# Designing a minibinder for enterobactin synthase component D

The target is enterobactin synthase component D from Photorhabdus.

Target sequence: MEQTVIHTNQASLPEYDNGFITQIEYGTVVKHPQVHFWHARFDLSYYHDELFEQLNLPFPATLTKAVKKRRAEYLAARYCARQLLAQLGQPAFNLISGHDRAPIWPQNICGSVSHSSHCAIVLAAPQTHNRLIGVDIEAIVDRQNIDEITKMIVNDKEIQLLKHCHLPLEQAFTLAFSVKESLYKALYPQVKRFFGFEAAEIIALSLENNEITLALRETLTPHYPAGTLFRGQFIIYPQEILTLIIQ

Starting binder sequence: MLSSEEKLKLVQLSVRRVLNLDGLSKDDFKLVKEDDNYLTIFVDGVKIKAIFKEGNKVEVIEIE

In silico complex, binder last:
Amino acid sequence: MEQTVIHTNQASLPEYDNGFITQIEYGTVVKHPQVHFWHARFDLSYYHDELFEQLNLPFPATLTKAVKKRRAEYLAARYCARQLLAQLGQPAFNLISGHDRAPIWPQNICGSVSHSSHCAIVLAAPQTHNRLIGVDIEAIVDRQNIDEITKMIVNDKEIQLLKHCHLPLEQAFTLAFSVKESLYKALYPQVKRFFGFEAAEIIALSLENNEITLALRETLTPHYPAGTLFRGQFIIYPQEILTLIIQ
Amino acid sequence: MLSSEEKLKLVQLSVRRVLNLDGLSKDDFKLVKEDDNYLTIFVDGVKIKAIFKEGNKVEVIEIE
Repeated sequence: MEQTVIHTNQASLPEYDNGFITQIEYGTVVKHPQVHFWHARFDLSYYHDELFEQLNLPFPATLTKAVKKRRAEYLAARYCARQLLAQLGQPAFNLISGHDRAPIWPQNICGSVSHSSHCAIVLAAPQTHNRLIGVDIEAIVDRQNIDEITKMIVNDKEIQLLKHCHLPLEQAFTLAFSVKESLYKALYPQVKRFFGFEAAEIIALSLENNEITLALRETLTPHYPAGTLFRGQFIIYPQEILTLIIQ
Repeated sequence: MLSSEEKLKLVQLSVRRVLNLDGLSKDDFKLVKEDDNYLTIFVDGVKIKAIFKEGNKVEVIEIE
């Protein structure tokens, strides 16, 4: 399943991080080999602020009031971004957040960042005409939380599709949420405004191909009218789901 | 027609997108004030006003 979506290599762990980063993988997306990724797992209990200096990453003023979890996630994500950007010819570039909190990528590079309390993943590629990249990683929802999110995220047609896709309900609804988040992230640089979950509808899902298709139900810009299709990919891990929107 | 509980959940889901924040859980949100058509919420060091719109949409305004 994983091998059909990403081509993975193991990376050496950073020296002198006191065991904060526990695993690093990197590689490319099989169906989009120009798109690179870095994926780090980390142990929050080993986080301390001095890791930014030890890993030679700037500590932004905006994190001063953030809780430990948020600071650790940011550190892991920016470490991955540094490694990835070096592969793309930008070894000294520090990925910072803009006024809207979205990352500011180097000129001629597009990418997407996601993280949880246990890992961070970054995708990036050289920007070609209108390339879209969105990534999202989500912890699989508990059974008792399914009803809370269902009607906010998916309509009745989508619910029927998800109930008949041969996944446990927790995985199916987490997948639906995550792929809509990935689509939002992919489109946001072009749309530059909020749009809700109802703006896209899941219309097809293939476990065999690890693919999920969405159709826009609203025109978001003249370039992205209602009816536009997006194909997403996904990987189901034991406790998390990763989704990708690449175009 | 959303209940108060449903309004809070919708705001929690929407704030991730509006603030471009990943990894938020419901424990990261603190309700500060509830009024007729909006909530005031503290999240990740940011105070926001979440205004309910038609069609289960939320407008989020960052406040100090």

All structures and binding outcomes here are computed predictions, untested by experiment.

## The binder's first helix and the loop after it

Q: Might you tell me whether p.Leu10His/p.Leu21Trp weakens the binder's predicted binding?

A: Yes, it is predicted to be weaker. His10 still lies against target Met152 and Trp21 against target Arg101, but two salt bridges disappear: binder Glu6 to target Lys151, and binder Glu62 to target Arg101. Either substitution could be responsible. The starting sequence remains the working design.

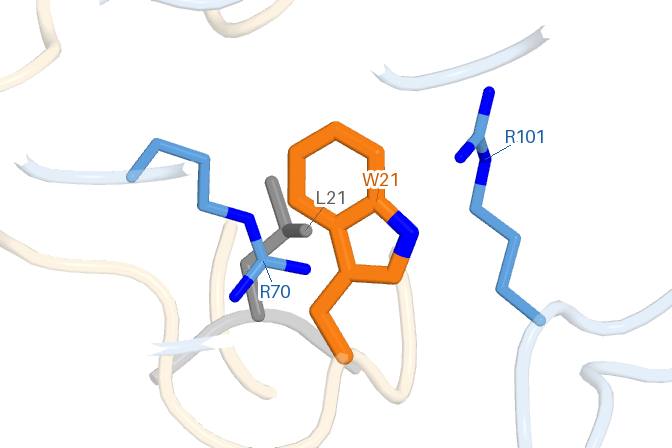
p.Leu21Trp beside target Arg70 and Arg101, with the old side chain gray, the new one orange and target residues blue. Each close-up shows one of several predicted models, with close polar atoms joined by dashes; the text goes by what most predictions agree on, which may be fewer bonds.

Q: What does p.Asn20Ile do to predicted target engagement?

A: It probably weakens it. In the binder's loop, Asn20 hydrogen-bonds to the backbone of target Asp100. Isoleucine keeps the packing on target Arg101 and Ala102 and adds Tyr188, but its hydrocarbon side chain cannot make that bond, which may explain the loss.

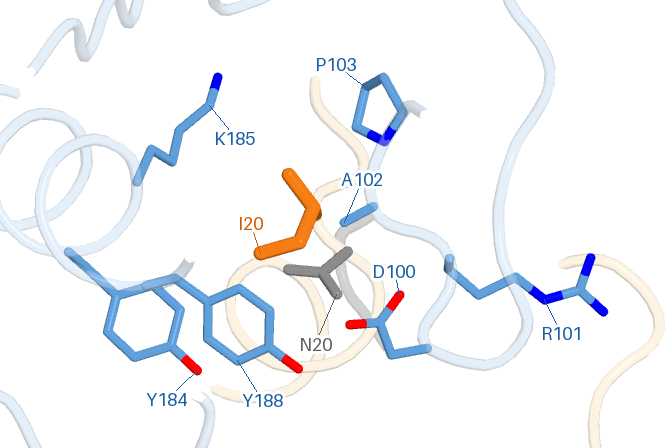
p.Asn20Ile with target Asp100, Arg101, Ala102 and Tyr188.

Q: Is p.Arg16Gly/p.Lys33Glu bad news for predicted binding?

A: No, the prediction is neutral, and the working design stays. Binder Arg16 forms salt bridges with target Asp136, Glu138 and Glu181 and rests on Phe177. Glycine gives all this up, while binder position 33 has no lasting target contact either way. The bridges may do little more than repay the cost of stripping water from their charges.

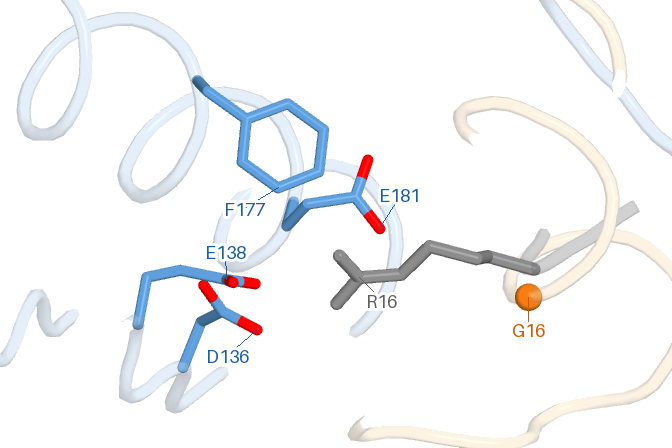
p.Arg16Gly with target Asp136, Glu138, Phe177 and Glu181.

Q: Is p.Ser14Gly expected to out-bind the working design?

A: No, it ties and is not kept. The binder's helical Ser14 leans on target Phe194, which glycine only grazes, so this small contact appears to matter little.

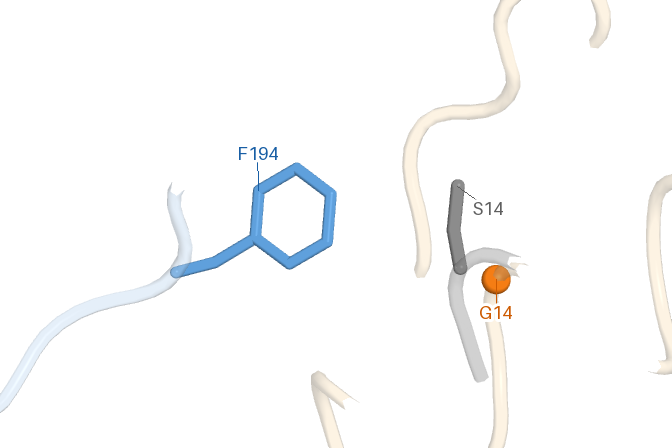
p.Ser14Gly beside target Phe194.

Q: Would p.Arg16Leu/p.Arg17Glu make a weaker binder in the model?

A: Yes, far weaker, with no reliable bound arrangement predicted. Binder Arg17 normally pairs with target Glu181, hydrogen-bonds to the backbones of Lys180, Phe195 and Gly196, and packs against Tyr184, Phe194 and Phe197. Glutamate would bring negative charge to a site suited to a positive group. Since Arg16 can be spared, position 17 is the likelier cause, though both change together.

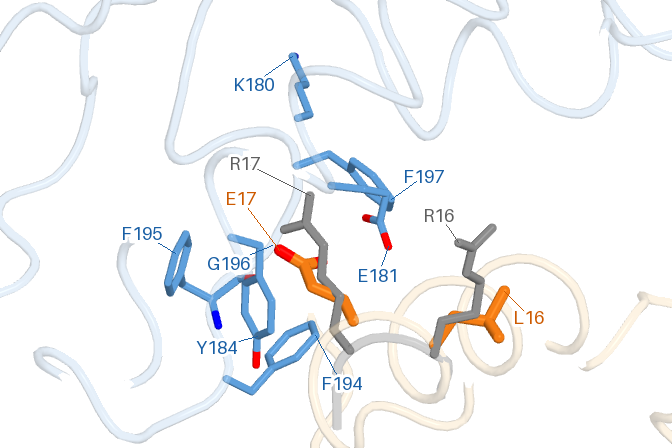
p.Arg16Leu/p.Arg17Glu laid onto the working design's pose, with target Glu181, Tyr184, Phe194 and Phe197.

Q: What consequence is predicted for p.Leu13Arg/p.Asp22Ser?

A: Probably weaker engagement. Binder Leu13 sits in a hydrophobic patch of target Met152, Ile153, Phe177 and Phe197, and arginine retains only the two rings. In the binder's loop, Ser22 trades aspartate's salt bridge with target Lys185 for hydrogen bonds to Lys185 and Ser114. A charge in the greasy patch and a lost ion pair are both plausible costs.

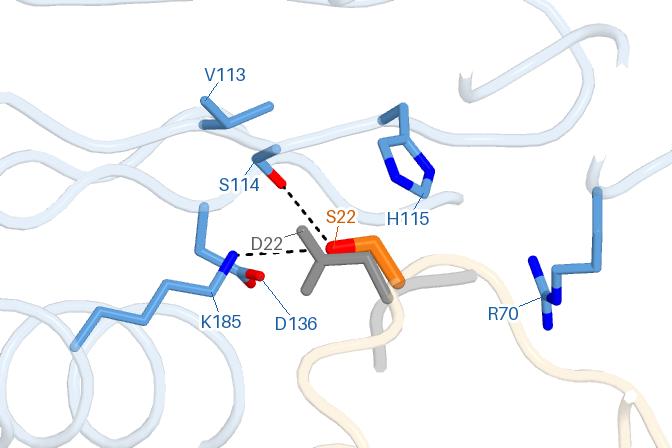
p.Asp22Ser with target Arg70, Ser114, His115 and Lys185.

Q: Frankly, does p.Arg17Tyr/p.Leu21Phe spell trouble for modelled binding?

A: Yes, modelled binding suffers. Tyr17 occupies the arginine's site and hydrogen-bonds to the backbone of target Gly196, but loses the Glu181 salt bridge and the other backbone bonds. Phe21 lies on target Arg101 as leucine does, while binder Asn20 lets go of target Asp100. A ring seems a poor stand-in for arginine, although Phe21 may share the blame.

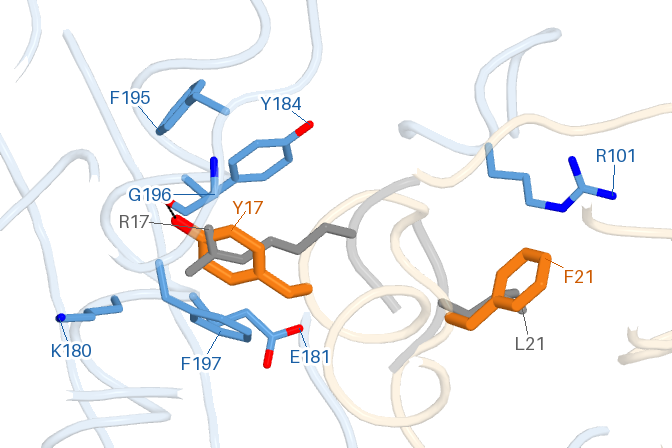
p.Arg17Tyr/p.Leu21Phe with target Arg101, Glu181, Tyr184 and Gly196.

Q: Can p.Arg16Asp beat the working design's predicted affinity?

A: No, it comes out level and is set aside. Asp16 has no steady hold on the target's acidic cluster, and the binder shifts. Its Asn20 loses the bond to target Asp100, while its Leu21 gains target Ala102, Lys185 and Tyr188, perhaps in compensation. Even charge reversal is tolerated at position 16.

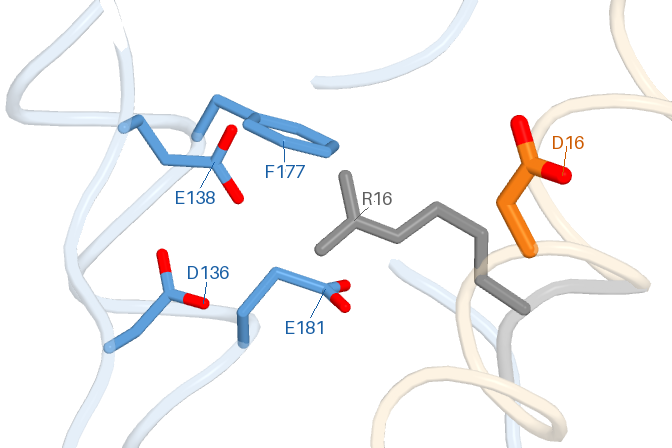
p.Arg16Asp with target Asp136, Glu138, Phe177 and Glu181.

Q: Could you say whether p.Leu13Lys/p.Arg17Lys lowers expected affinity?

A: Yes, greatly, and the model cannot place the binder with confidence. Lys13 would put a charge in the hydrophobic patch. Lys17 keeps the positive charge but lacks arginine's flat guanidinium group, which can donate hydrogen bonds to several backbone oxygens at once. The two effects cannot be separated here.

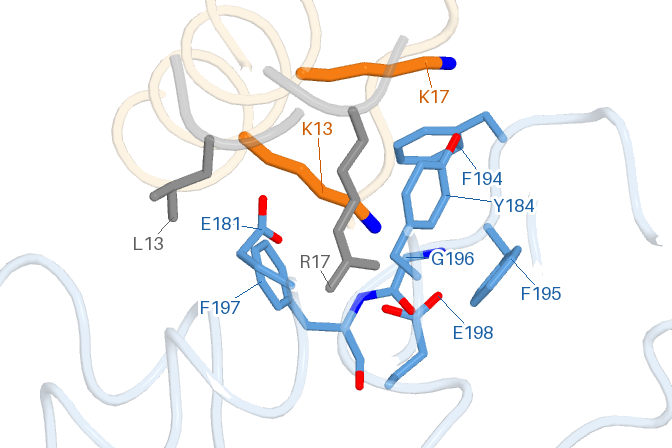
p.Leu13Lys/p.Arg17Lys laid onto the working design's pose, with target Glu181, Tyr184, Phe194 and Phe197.

Q: How is p.Leu10Glu predicted to affect engagement?

A: It probably weakens it. Glu10 still touches target Met152, but binder Leu13 loses target Ile153, and binder Arg17 and Asn20 each lose a hydrogen bond. As with histidine earlier, a polar side chain may be a poorer partner for methionine than leucine is.

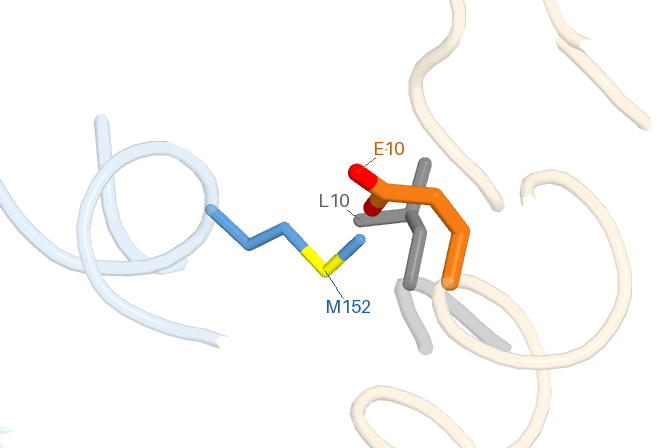
p.Leu10Glu beside target Met152.

Q: Is p.Asn20Gly bad news in the model?

A: Yes, predicted binding drops. Glycine only brushes target Arg101 and loses the bond to Asp100, while binder Arg17 loses its bonds to target Tyr184 and Gly196. The asparagine may help hold the loop and helix end in place.

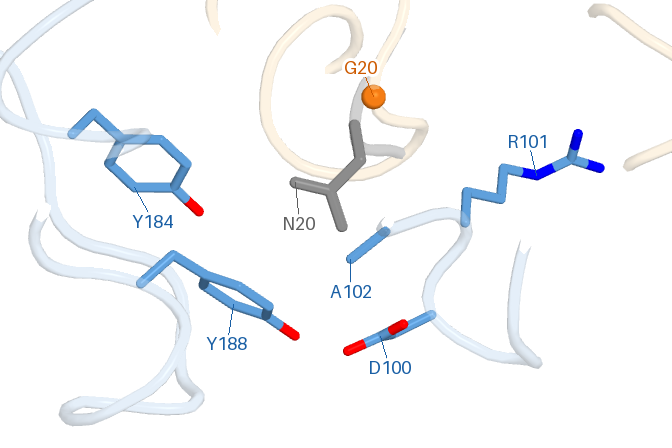
p.Asn20Gly with target Asp100, Arg101, Ala102 and Tyr188.

Q: Can p.Arg16Val/p.Asn20Arg out-bind the working design in the prediction?

A: No, it falls short. Val16 makes no stable target contact, and Arg20 skims target Arg101, Lys185 and their neighbors without bonding to Asp100. Given the tolerance at position 16, the long positive side chain at 20 is the likelier problem.

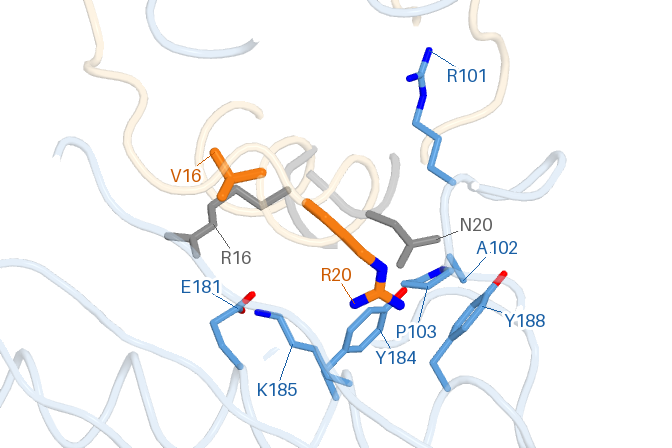
p.Arg16Val/p.Asn20Arg with target Arg101, Glu181, Lys185 and Tyr188.

## The face toward target Ile149

Q: I wonder, is p.Lys9Met predicted to be a weaker binder?

A: No, it is predicted to be stronger, and it becomes the working design. Lys9, in the binder's helix, forms a salt bridge with target Glu148 and touches Met152. Methionine instead packs against target Ile149, and hydrophobic contact here may be worth more than the ion pair. Elsewhere, binder Asp28 settles against target Lys69 and Arg70.

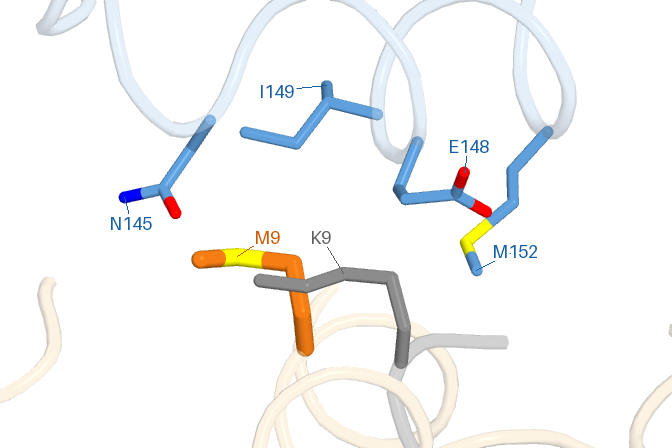
p.Lys9Met with target Asn145, Glu148, Ile149 and Met152.

## Around target Asp100 and Glu181

Q: With Met9 in place, what is the forecast for p.Asn20Leu?

A: Probably weaker engagement. Leucine preserves the packing on target Arg101, Ala102 and Tyr188 but not the hydrogen bond to Asp100, and binder Asp28 comes away from target Lys69 and Arg70. As with isoleucine, packing alone does not seem to replace the amide.

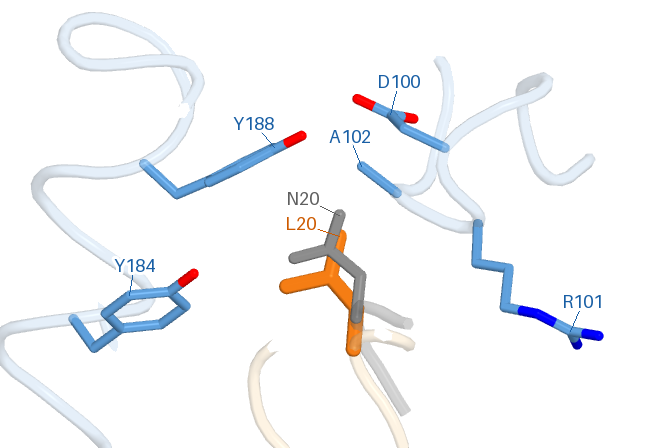
p.Asn20Leu with target Asp100, Arg101, Ala102 and Tyr188.

Q: Plainly put, does p.Arg17Ile hurt predicted binding?

A: Yes, predicted binding suffers badly, and no trustworthy complex emerges. Isoleucine's short, branched side chain can neither pair with target Glu181 nor hydrogen-bond to the nearby backbone. This single substitution isolates the importance of binder Arg17.

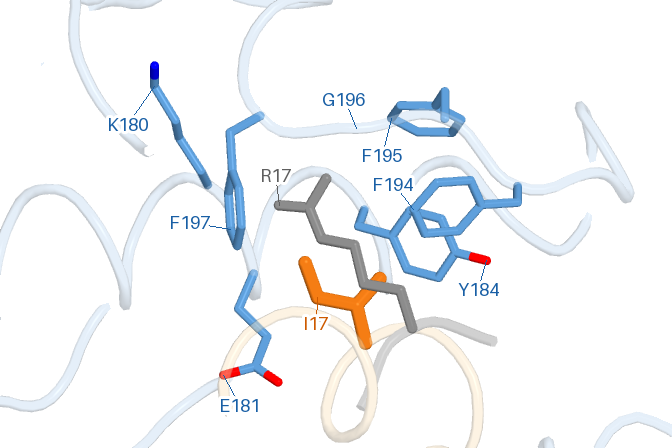
p.Arg17Ile laid over the site formed by target Glu181, Tyr184, Phe194 and Phe197.

## The binder's N-terminal end and outer loops

Q: Is p.Glu5Lys/p.Asn56Tyr predicted to out-bind the working design?

A: Yes, by a wide margin, and both substitutions are carried forward. Binder Glu5 only grazes target Asn145, and in the starting design it sits near the like-charged Glu148. Lys5 forms a salt bridge with that glutamate and hydrogen-bonds to target Asn145 and the backbone of Gln144. In a binder loop, Tyr56 packs on target Lys151 and Met152, where asparagine has no lasting contact. Matched charge and added packing could both contribute.

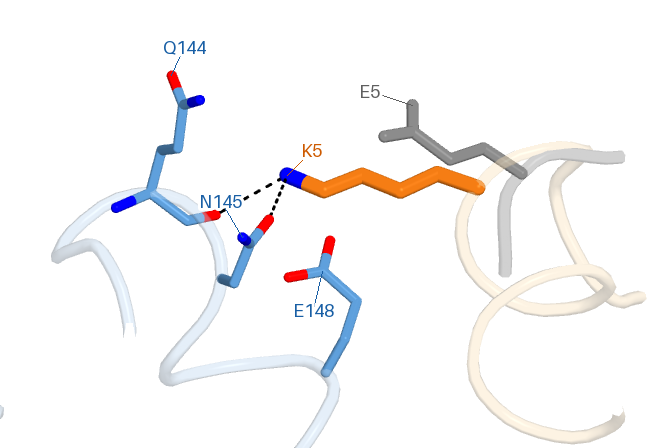
p.Glu5Lys with target Gln144, Asn145 and Glu148.

Q: Would you expect p.Ser3Thr to weaken binding?

A: No, the prediction is equivalent, so Ser3 stays. Neither side chain makes steady contact with the target from the binder's N-terminal loop, so the extra methyl group probably has little to act on.

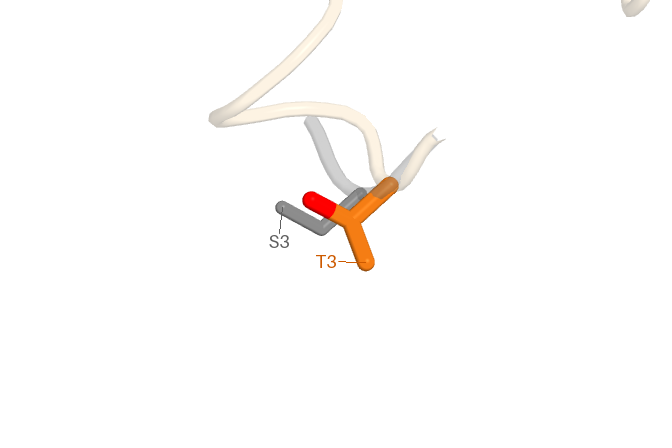
p.Ser3Thr, with no target residue close enough to be drawn.

Q: What is the predicted effect of p.Met9Gln/p.Asp28Ile on engagement?

A: Probably much weaker engagement, so the working design stands. Gln9 still touches target Ile149 and Met152 and hydrogen-bonds to Glu148, but binder Lys5 loses its hydrogen bonds to target Gln144 and Asn145. Ile28 gives up aspartate's salt bridges with target Lys69 and Arg70 and merely brushes Val67. Either set of losses could drive the decline.

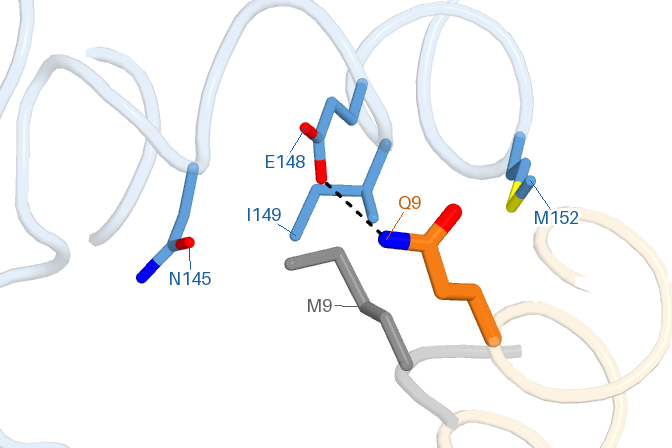
p.Met9Gln with target Asn145, Glu148, Ile149 and Met152.

## What the target wants from a binder

The best design carries p.Glu5Lys/p.Lys9Met/p.Asn56Tyr. It is predicted to bind far better than the start, with a confidently modelled interface.

Final sequence: MLSSKEKLMLVQLSVRRVLNLDGLSKDDFKLVKEDDNYLTIFVDGVKIKAIFKEGYKVEVIEIE

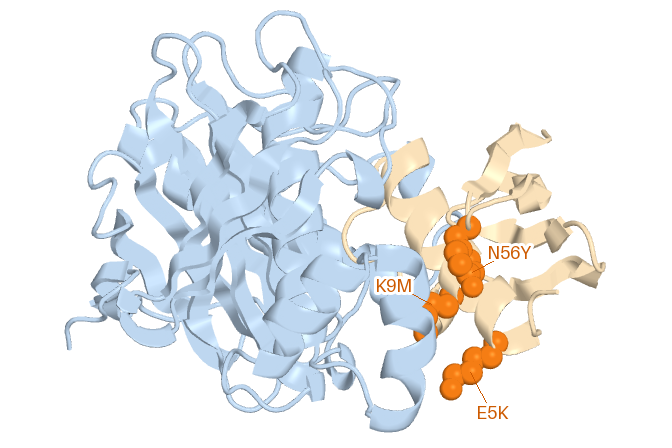
The whole final complex, with the target pale blue, the binder pale orange and the side chains that differ from the start as orange spheres.

The predictions favor arginine at binder position 17 above all, pairing with target Glu181 and bonding to the backbone amid aromatic rings. They also favor asparagine at 20, whose amide reaches the backbone of target Asp100. Every replacement tried at either position does worse.

Along the binder's helix, they favor hydrophobic Met9, Leu10 and Leu13 against target Ile149, Met152, Phe177 and Phe197. Positive Lys5 facing target Glu148 and aromatic Tyr56 on target Lys151 and Met152 are favored as a pair. Binder Leu21 and the acidic Asp22 and Asp28, which meet target Lys185 and Lys69/Arg70 respectively, look worth keeping, though each is changed only alongside another residue.

The models argue against charged or polar side chains on the hydrophobic face, purely greasy ones at 17 or 20, and any loss of the arginine at 17. Binder positions 3, 14 and 16 appear tolerant, the last despite its salt bridges.